# Reading a Helix and Strand Interface, Mutation by Mutation

A greasy helical surface beside a polar, flexible loop poses a two-part problem. The helices offer aromatic and aliphatic side chains that want to be buried; the loop and the strand next to it offer backbone groups and charges that want partners. A small binder has to satisfy both at once. The target here is the PatA-like N-terminal domain-containing protein from Thermodesulfobacteriota, and the binder is a 63-residue minibinder.

Target sequence: MLKGDIDIISVATVIQICSQEKKSGCLSLYNGKTKIGEIFLKNGQIMAAHMGNVKGEKAFYKLISLKKGEFLFENNVSFPEQEINLPYEYLFLEAVRQQDETKNYLESIEKKLAGKASKVEEEFFFEEIYLLFSKIGQLLEGGKVECLWAKDNDYFSLFLETNRGIIKISLLPHAVLEELIFQIKEIVKES

Starting binder sequence: MTREEKLARLEVIAARLYERFEDSRIVIHVLEPKGTIRMPFSPDLTPEQKRAILEDAIDELDR

Predicted structure:
């Protein structure tokens, strides 16, 4: 059993060590008490990954990009059916490529929102929250959730679902929210 | 229940939960074609606490 903080040693580094030593087991990723996801290794090869309802390569690319949280590696686990059949080297290169594409995407949106938003970033934990709000919306017969926003004193955060996942847009304090929401949705749609 | 009755219950649930937390309030608004659903959250909630609050709200609405 091996555990630690992602701030101190990255998920990618832990996987690299486990792969080089040909370890078999499960790398579980946490935010406090909440399990974010799991990455399964057999003989140093990644064979499955789970993040909520997402499985396989897509889950792996999301999980390896985590910058905060805790990890736990355990070697006596039940393995799921094989979901990933690619070598670690390919998966790592693809993960880096996707991180670069996401960075460019977010920077493009930030530029288009200059003067209106202070920050545009990927939101990892909001997928579960978004699903629960979608269920509330279904129970209320309200249709598809178009966006979420939150106010914390004078600061607003807008959450939007995109082809790349949920993004969080931190708005500047003087934003006129209702009108700005439609402008932001159009900008995100075009990007 | 009607949509209006369900929305009123949701606001009561949110208000009860919001009273437990000091000083800071987050109001999460869900924009839908038929209108906005309002669900206030404290900024100090963990993801686990947020999930539990929403699951309770789902259970109450589903009664």
């Amino acid at each position: 059993m091996l555990k630690g903080d992602i701030d101190i040693i990255s998920v990618a580094t832990v996987i690299q060590i486990c792969s080089q030593e040909k370890k078999s087991g499960c790398l579980s990723l946490y935010n406090g008490k909440t399990k974010i996801g799991e990455i399964f290794l057999k003989n140093g090869q990644i064979m499955a990954a789970h993040m909520g309802n997402v499985k396989g390569e897509k889950a792996f690319y999301k999980l390896i990009s985590l910058k905060k949280g805790e990890f736990l590696f355990e070697n006596n686990v039940s393995f799921p059916e094989q979901e990933i059949n690619l070598p670690y080297e390919y998966l790592f290169l693809e993960a880096v490529r996707q991180q670069d594409e996401t960075k460019n995407y977010l920077e493009s949106i930030e530029k288009k929102l200059a003067g209106k938003a202070s920050k545009v970033e990927e939101e990892f934990f909001f997928e579960e929250i978004y699903l629960l709000f979608s269920k509330i919306g279904q129970l209320l017969e309200g249709g598809k959730v178009e966006c979420l926003w939150a106010k914390d004193n004078d600061y607003f955060s807008l959450f939007l679902e995109t082809n790349r996942g949920i993004i969080k847009i931190s708005l500047l304090p003087h934003a006129v929210l209702e009108e700005l929401i439609f402008q932001i949705k159009e900008i995100v749609k075009e990007s | 229940m009607t949509r209006e009755e369900k929305l009123a219950r949701l606001e009561v649930i949110a208000a009860r939960l919001y009273e437990r937390f000091e000083d800071s309030r987050i109001v999460i608004h869900v924009l839908e074609p038929k209108g906005t659903i309002r669900m206030p959250f404290s900024p100090d909630l963990t993801p686990e606490q947020k999930r539990a609050i929403l699951e309770d709200a789902i259970d109450e609405l589903d009664r």

On the target, the helical part of the site includes Phe125, Phe126, Ile129, Leu132, Phe133, Ile136, Leu139 and Leu140. The loop runs through Glu141, Gly142, Gly143, Lys144 and Val145, and the strand that follows carries Glu146 to Ala150. Every structure and every verdict on binding below is computed, inferred from how a structure prediction model rates the modelled interface, and none is measured. The model does not settle on a trustworthy placement for the starting binder, so its contacts cannot be read at the outset.

## Lys34Gln, Phe41Leu and Glu48Lys

Do these three mutations, made together in the starting binder, help, hurt or leave binding unchanged? They hurt, by prediction. Lys34Gln removes a positive charge from a binder loop, Phe41Leu swaps an aromatic ring for a smaller aliphatic chain in strand 2, and Glu48Lys reverses a charge in helix 2. Neither version is placed reliably, so the contacts cannot say which change matters. The starting binder remains the best design so far.

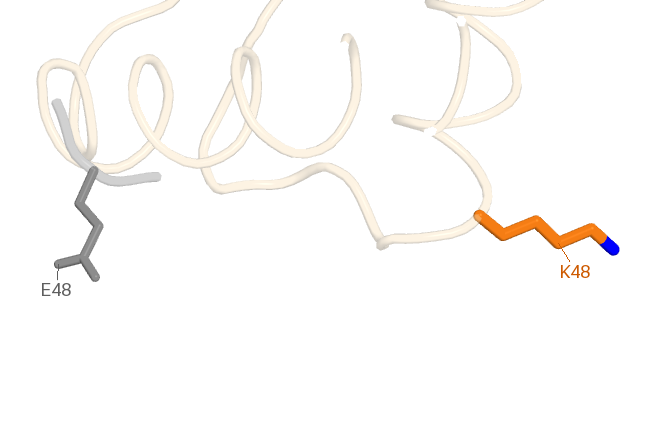
Close-up of Glu48Lys, with the old side chain in gray and the new one in orange, the old binder laid onto the new pose; target residues would be blue, but none is close enough to be drawn. Throughout, dashed lines are the polar contacts of just the one model drawn; some don't hold up in repeat predictions, and the text doesn't count them.

## Arg25Ile, His29Asn and Arg51Lys

How does this mutant fare against the best design so far? About equally, the model predicts. Arg25Ile turns a charged loop residue greasy, His29Asn puts a smaller polar side chain in strand 1, and Arg51Lys keeps the positive charge in helix 2. With no dependable pose before or after, opposing effects could be hidden in the total. The starting binder stays in place.

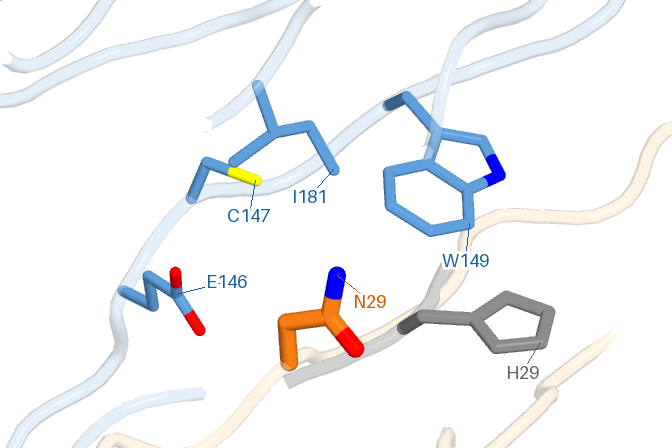
Close-up of His29Asn, the old binder laid onto the new pose, with target residues Glu146, Cys147, Trp149 and Ile181.

## Glu48Asp

Is this single mutation likely to gain or lose affinity for the target? Probably neither; predicted affinity holds. Residue 48 sits in helix 2 of the binder, and aspartate keeps the negative charge on a side chain shorter by one carbon. That similarity may be why little changes, though no reliable contacts are available to confirm it. The best design so far is still the starting binder.

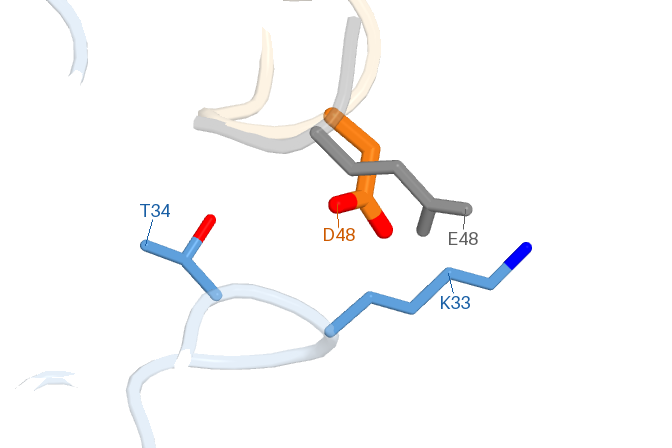
Close-up of Glu48Asp, with target residues Lys33 and Thr34.

## His29Asn, Val30Pro and Leu31Phe

Are these three neighbouring mutations favourable or unfavourable? Neither; the prediction is neutral. All lie in strand 1 of the binder. Asparagine replaces histidine, proline takes away a backbone NH, and phenylalanine adds an aromatic ring. Proline often disturbs strands, yet no penalty shows here. Since the model trusts neither pose, this says little about how the strand behaves once it is docked. Nothing is carried forward.

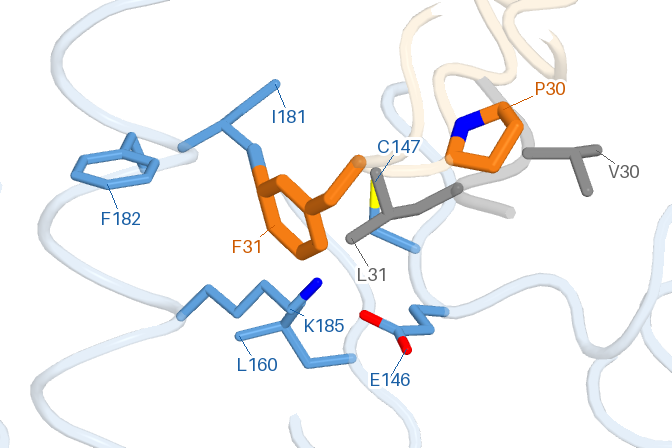
Close-up of Val30Pro and Leu31Phe, the old binder laid onto the new pose, with target residues Glu146, Cys147, Leu160, Ile181, Phe182 and Lys185.

## Leu10Ala, Glu32Asp and Leu54Ile

If these mutations were adopted, would they be worth keeping? No, predicted binding declines with them. Leu10Ala trims a greasy side chain in helix 1, Glu32Asp shortens an acidic one in strand 1, and Leu54Ile changes the branching of an aliphatic one in helix 2. The lost bulk at position 10 may contribute, but the three changes are not separated and the contacts are unreadable. The starting binder is kept.

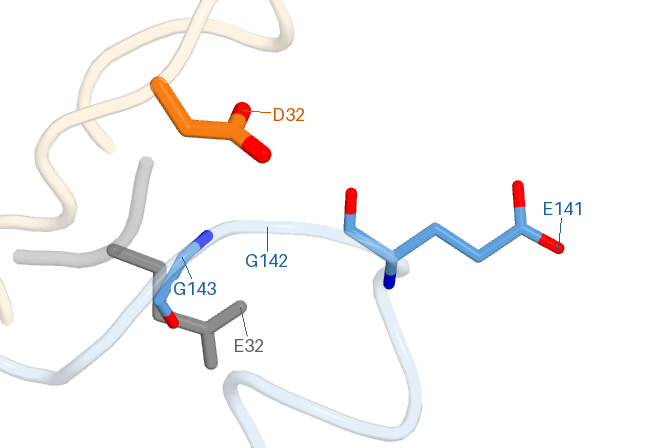
Close-up of Glu32Asp, the old binder laid onto the new pose, with target residues Glu141, Gly142 and Gly143.

## Leu31Val, Met39Arg and Ile58Val

Does this trio improve complementarity with the target? No, it is predicted to worsen. Leu31Val in strand 1 and Ile58Val in helix 2 each shave a little from an aliphatic side chain, while Met39Arg puts a positive charge where strand 2 had a greasy residue. The mutant's pose is no more reliable than its parent's, so the blame cannot be assigned. The starting binder still leads.

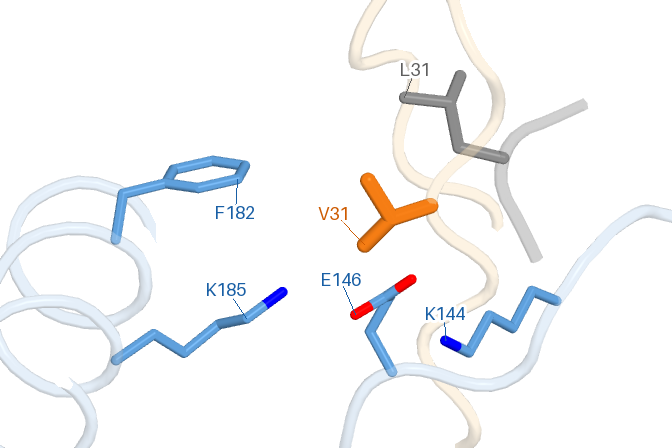
Close-up of Leu31Val, the old binder laid onto the new pose, with target residues Lys144, Glu146, Phe182 and Lys185.

## Glu55Phe, Ile58Leu and Asp62Thr

Helpful, harmful or neutral? Harmful, on the model's reckoning. In helix 2, Glu55Phe trades an acid for a large aromatic ring and Ile58Leu merely reshapes an aliphatic side chain; near the chain's end, Asp62Thr removes a negative charge. No trustworthy contact explains the drop. It does show that adding greasy surface is not automatically rewarded. The mutant is set aside.

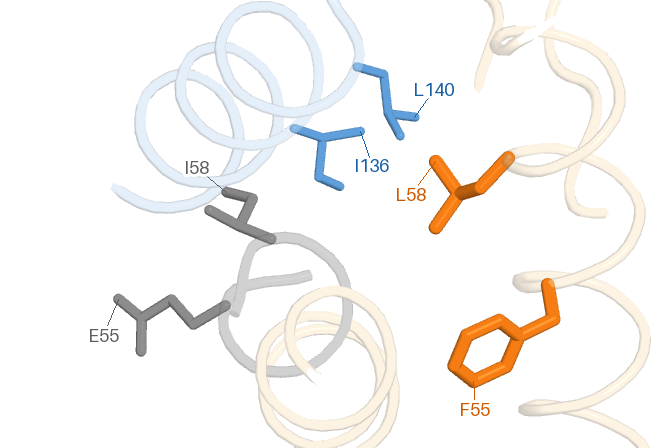
Close-up of Glu55Phe and Ile58Leu, the old binder laid onto the new pose, with target residues Ile136 and Leu140.

## Ile37Val, Pro47Leu and Arg51Ser

How does this mutant compare with the best design so far? It fares worse, by prediction. Ile37Val slightly shortens a strand 2 side chain, Pro47Leu replaces proline with a flexible aliphatic residue in helix 2, and Arg51Ser removes a long, charged side chain from the same helix. The poses remain too uncertain to show what any of the three was doing. The starting binder carries on.

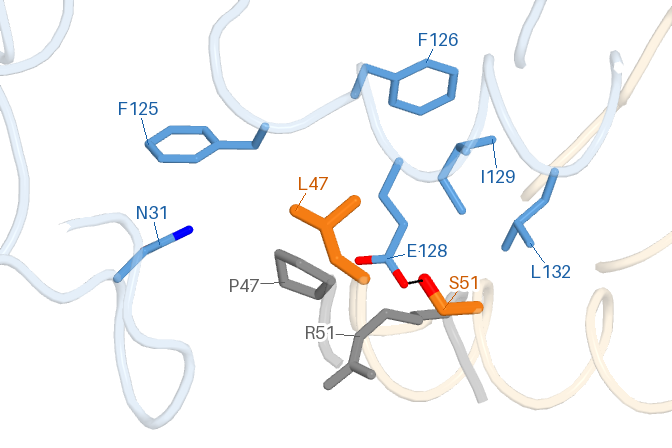
Close-up of Pro47Leu and Arg51Ser, with target residues Asn31, Phe125, Phe126, Glu128, Ile129 and Leu132.

## Lys6Ala, Ile26Gln and Leu31Tyr

Is affinity likely to rise or fall? Fall, according to the model. Lys6Ala cuts a charged helix 1 residue down to a methyl group, Ile26Gln makes a greasy strand 1 position polar, and Leu31Tyr places a bulky aromatic with a hydroxyl in that strand. The contacts give no explanation, as neither pose is dependable. The starting binder remains the reference.

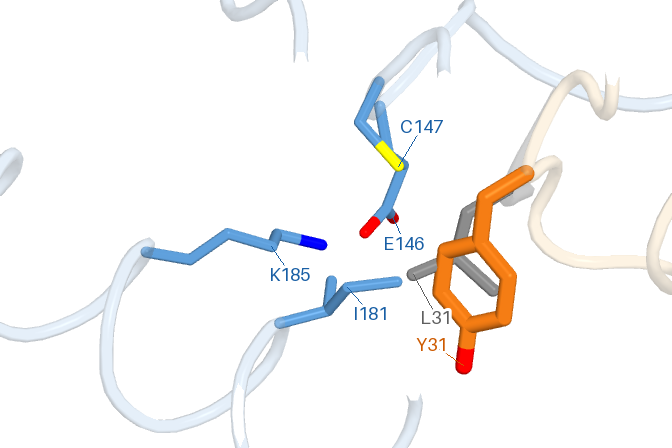
Close-up of Leu31Tyr, with target residues Glu146, Cys147, Ile181 and Lys185.

## Val30Ile, Arg51Leu and Glu55Leu

Favourable or unfavourable? Unfavourable, the prediction says. Val30Ile adds one carbon in strand 1, while Arg51Leu and Glu55Leu together strip a positive and a negative charge from helix 2. Losing those polar groups may hurt, but no reliable contact tests the idea. The best design so far does not change.

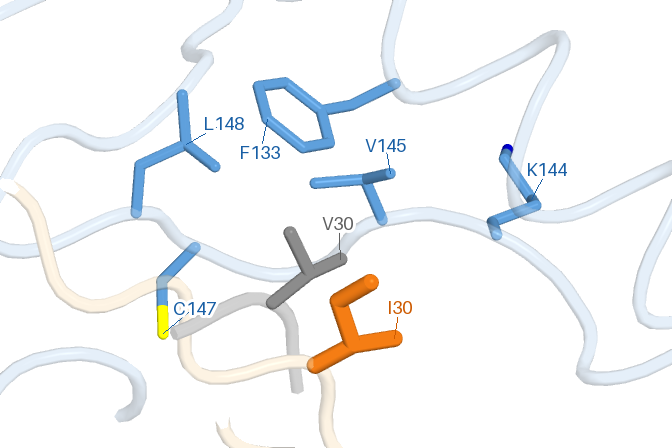
Close-up of Val30Ile, with target residues Phe133, Lys144, Val145, Cys147 and Leu148.

## Leu10Tyr, Arg20Ser and Pro47His

Would these mutations be worth keeping? Yes, predicted binding improves with them, and a readable pose appears. In helix 1, Tyr10 packs against the target's Ile136 and Leu140, while Ser20 has no steady partner. In helix 2, His47 packs on Phe125 and Ile129 and hydrogen-bonds to Glu128. The new contacts fit a mixed greasy and polar surface, but the gain belongs to the trio. All three mutations are carried forward.

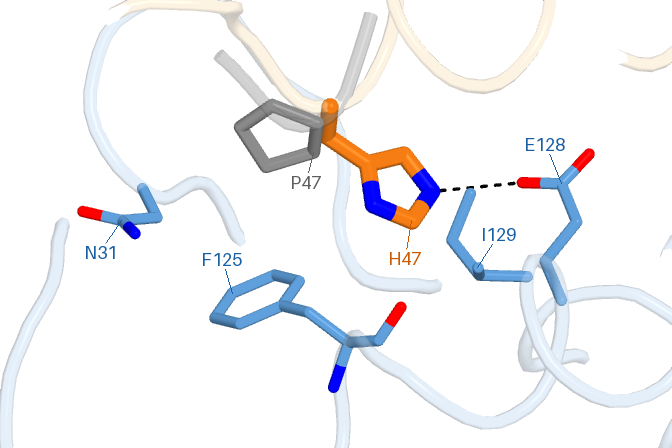
Close-up of Pro47His, with target residues Asn31, Phe125, Glu128 and Ile129.

## Arg3Tyr, Leu31Asn and Leu54Gly

Does this trio improve the fit? No, predicted binding becomes far worse and the pose is no longer dependable. Before the change, the side chain of Arg3 hydrogen-bonds to the backbone of the target's Leu140, Leu31 packs on Val145, and Leu54 packs on Ile129, Leu132 and Phe133. Glycine has no side chain to fill that last greasy patch, which probably contributes, although the three losses are not separated. The design with Tyr10, Ser20 and His47 stays the best so far.

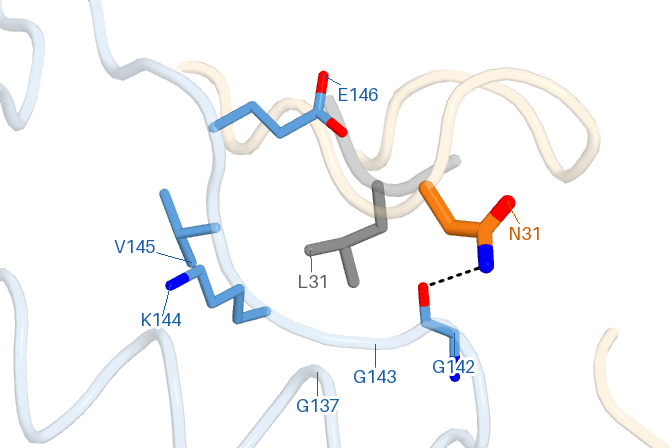
Close-up of Leu31Asn, with target residues Gly137, Gly142, Gly143, Lys144, Val145 and Glu146.

## Glu32Phe

Does this lone strand 1 mutation help, hurt or do nothing? It helps, with a large predicted gain. Glu32 lies against the target's Glu146, another acid; Phe32 instead packs on Gly137, Gly142 and Val145. A greasy ring plausibly suits this uncharged patch better than a carboxylate does. Elsewhere, Arg3 gains a hydrogen bond to the backbone of Glu141, while Ile28 loses its packing and its backbone-to-backbone hydrogen bond with Trp149. With only one mutation made, the net gain traces to position 32. Phe32 is carried forward.

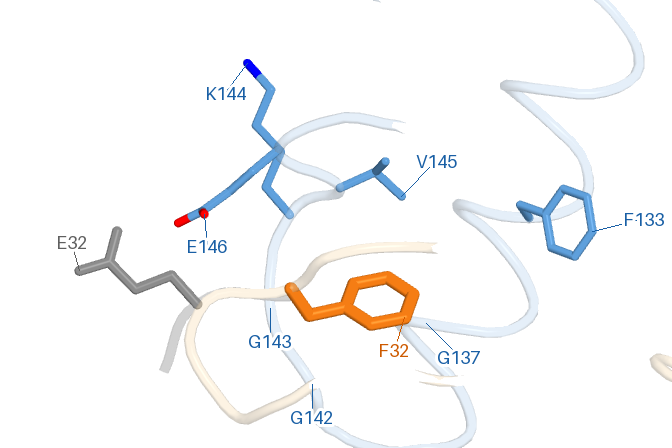
Close-up of Glu32Phe, with target residues Phe133, Gly137, Gly142, Gly143, Lys144, Val145 and Glu146.

## Arg3Glu, Val27Leu and Phe32Arg

How does this mutant fare beside the best design so far? Far worse, by prediction, and its pose can no longer be trusted. The parent uses the Arg3 side chain to hydrogen-bond to the backbone of the target's Leu140 and Glu141, the backbone of Val27 to pair with that of Lys151, and Phe32 to pack on Gly137, Gly142 and Val145. Arginine gives up the aromatic ring at position 32, a likely part of the loss, though Arg3Glu also reverses a charge. The parent, with Phe32, is retained.

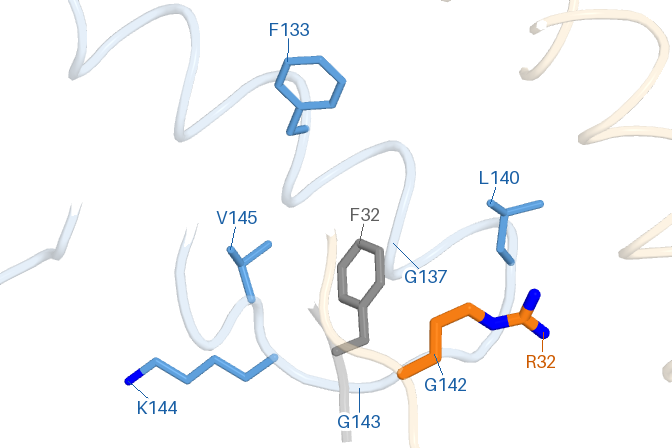
Close-up of Phe32Arg, the mutant laid onto the earlier design's pose, with target residues Phe133, Gly137, Leu140, Gly142, Gly143, Lys144 and Val145.

## Ile28Lys, Arg51Lys and Ile58Val

Will affinity probably go up or down? Down, the model predicts. Ile28 packs on the target's Phe133 and Ala150, but Lys28 keeps only Ala150. Arg51 loses its salt bridge with Glu128 and its packing on Leu132 when it becomes lysine. Ile58 touches Leu132, Lys135, Ile136 and Leu139, whereas the smaller Val58 holds none of them steadily. Lost greasy contact is a reasonable suspect, shared among the mutations. New packing by Phe32 on Lys144 and Phe41 on Phe133 does not rescue the mutant, and the parent is kept.

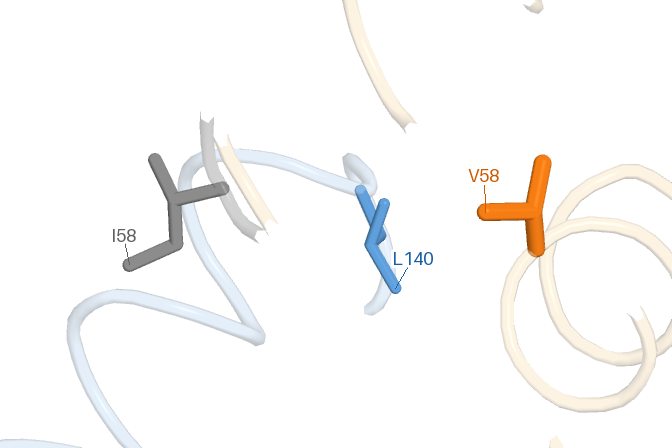
Close-up of Ile58Val, the old binder laid onto the new pose, with target residue Leu140.

## Tyr10Leu, Val27Lys and His47Pro

Is this combination favourable or unfavourable? Favourable; binding is predicted to improve. Leu10 and Pro47 restore the starting residues, while Lys27 is new. Tyr10 packs on the target's Ile136 and Leu140; Leu10 packs on Ile136 and Leu139. Lys27 makes only marginal contact with Trp149 and Ala150, and Pro47 gives up the histidine's bond to Glu128. The binder also shifts: Met1 and Arg9 now reach Leu139 and Lys6 reaches Leu140, while Arg3 loses its hydrogen bonds. The contacts do not single out a cause. All three mutations are carried forward.

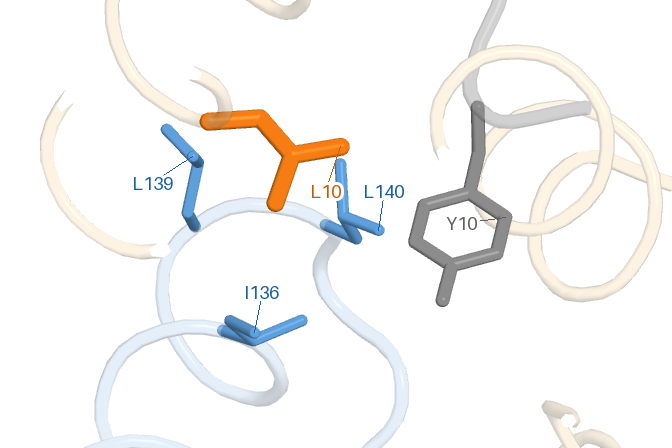
Close-up of Tyr10Leu, the old binder laid onto the new pose, with target residues Ile136, Leu139 and Leu140.

## The resulting binder

This last mutant is the best design overall, predicted to bind far better than the starting binder, and its modelled interface is confident. It differs from the start at three positions: Ser20, Lys27 and Phe32.

Final binder sequence: MTREEKLARLEVIAARLYESFEDSRIKIHVLFPKGTIRMPFSPDLTPEQKRAILEDAIDELDR

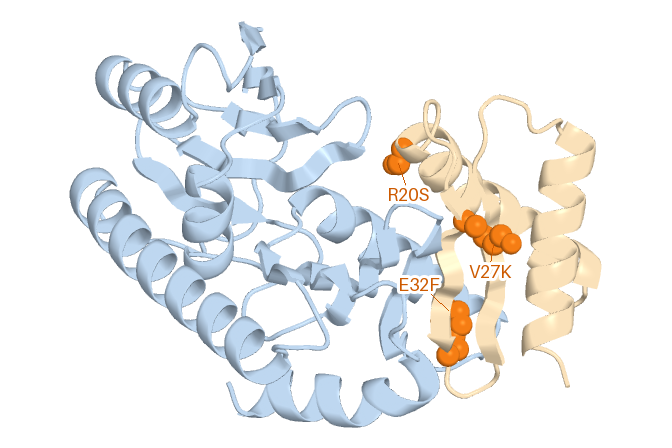
The whole final complex, with the target in pale blue, the binder in pale orange and the side chains that differ from the start shown as orange spheres.

## What this target wants from a binder

The predictions favor a greasy face on helix 1. In the final model, Leu10, Ile13, Leu17 and Phe21 cover the target's helices from Ile136 and Leu139 back to Phe125. Position 10 accepts leucine or tyrosine in improved designs, while alanine appears only in a weaker combination. At the polar edge of this helix, Ser20 hydrogen-bonds to Thr34 and Glu22 forms a salt bridge with Lys33; Ser20 is never tested alone.

Strand 1 needs both its backbone and its side chains. His29 and Leu31 pair backbone to backbone with the target strand, while Ile28 and Val30 pack on Phe133. Aliphatic residues suit these two inward contacts, though lysine at 28 is tried only alongside other changes.

Position 32 carries the clearest lesson: phenylalanine against Gly137, Gly142 and Val145 is strongly favored over glutamate. Aspartate and arginine there also accompany losses, but in mixed company. Beside it, Lys34 serves the loop by hydrogen-bonding to the backbone of Glu141 and Gly142.

Helix 2 is a lighter support in the final model, where Ile58 and Leu61 pack on Leu140. Valine or leucine at 58 appears only in weaker combinations, so isoleucine is the cautious choice. Position 47 tolerates proline or histidine in improved designs.

What the predictions advise against is charge in the pocket filled by Phe32, and cutting back the greasy side chains that cover the target's helices. Where mutations arrive together, treat the lesson as a lead to be tested one change at a time.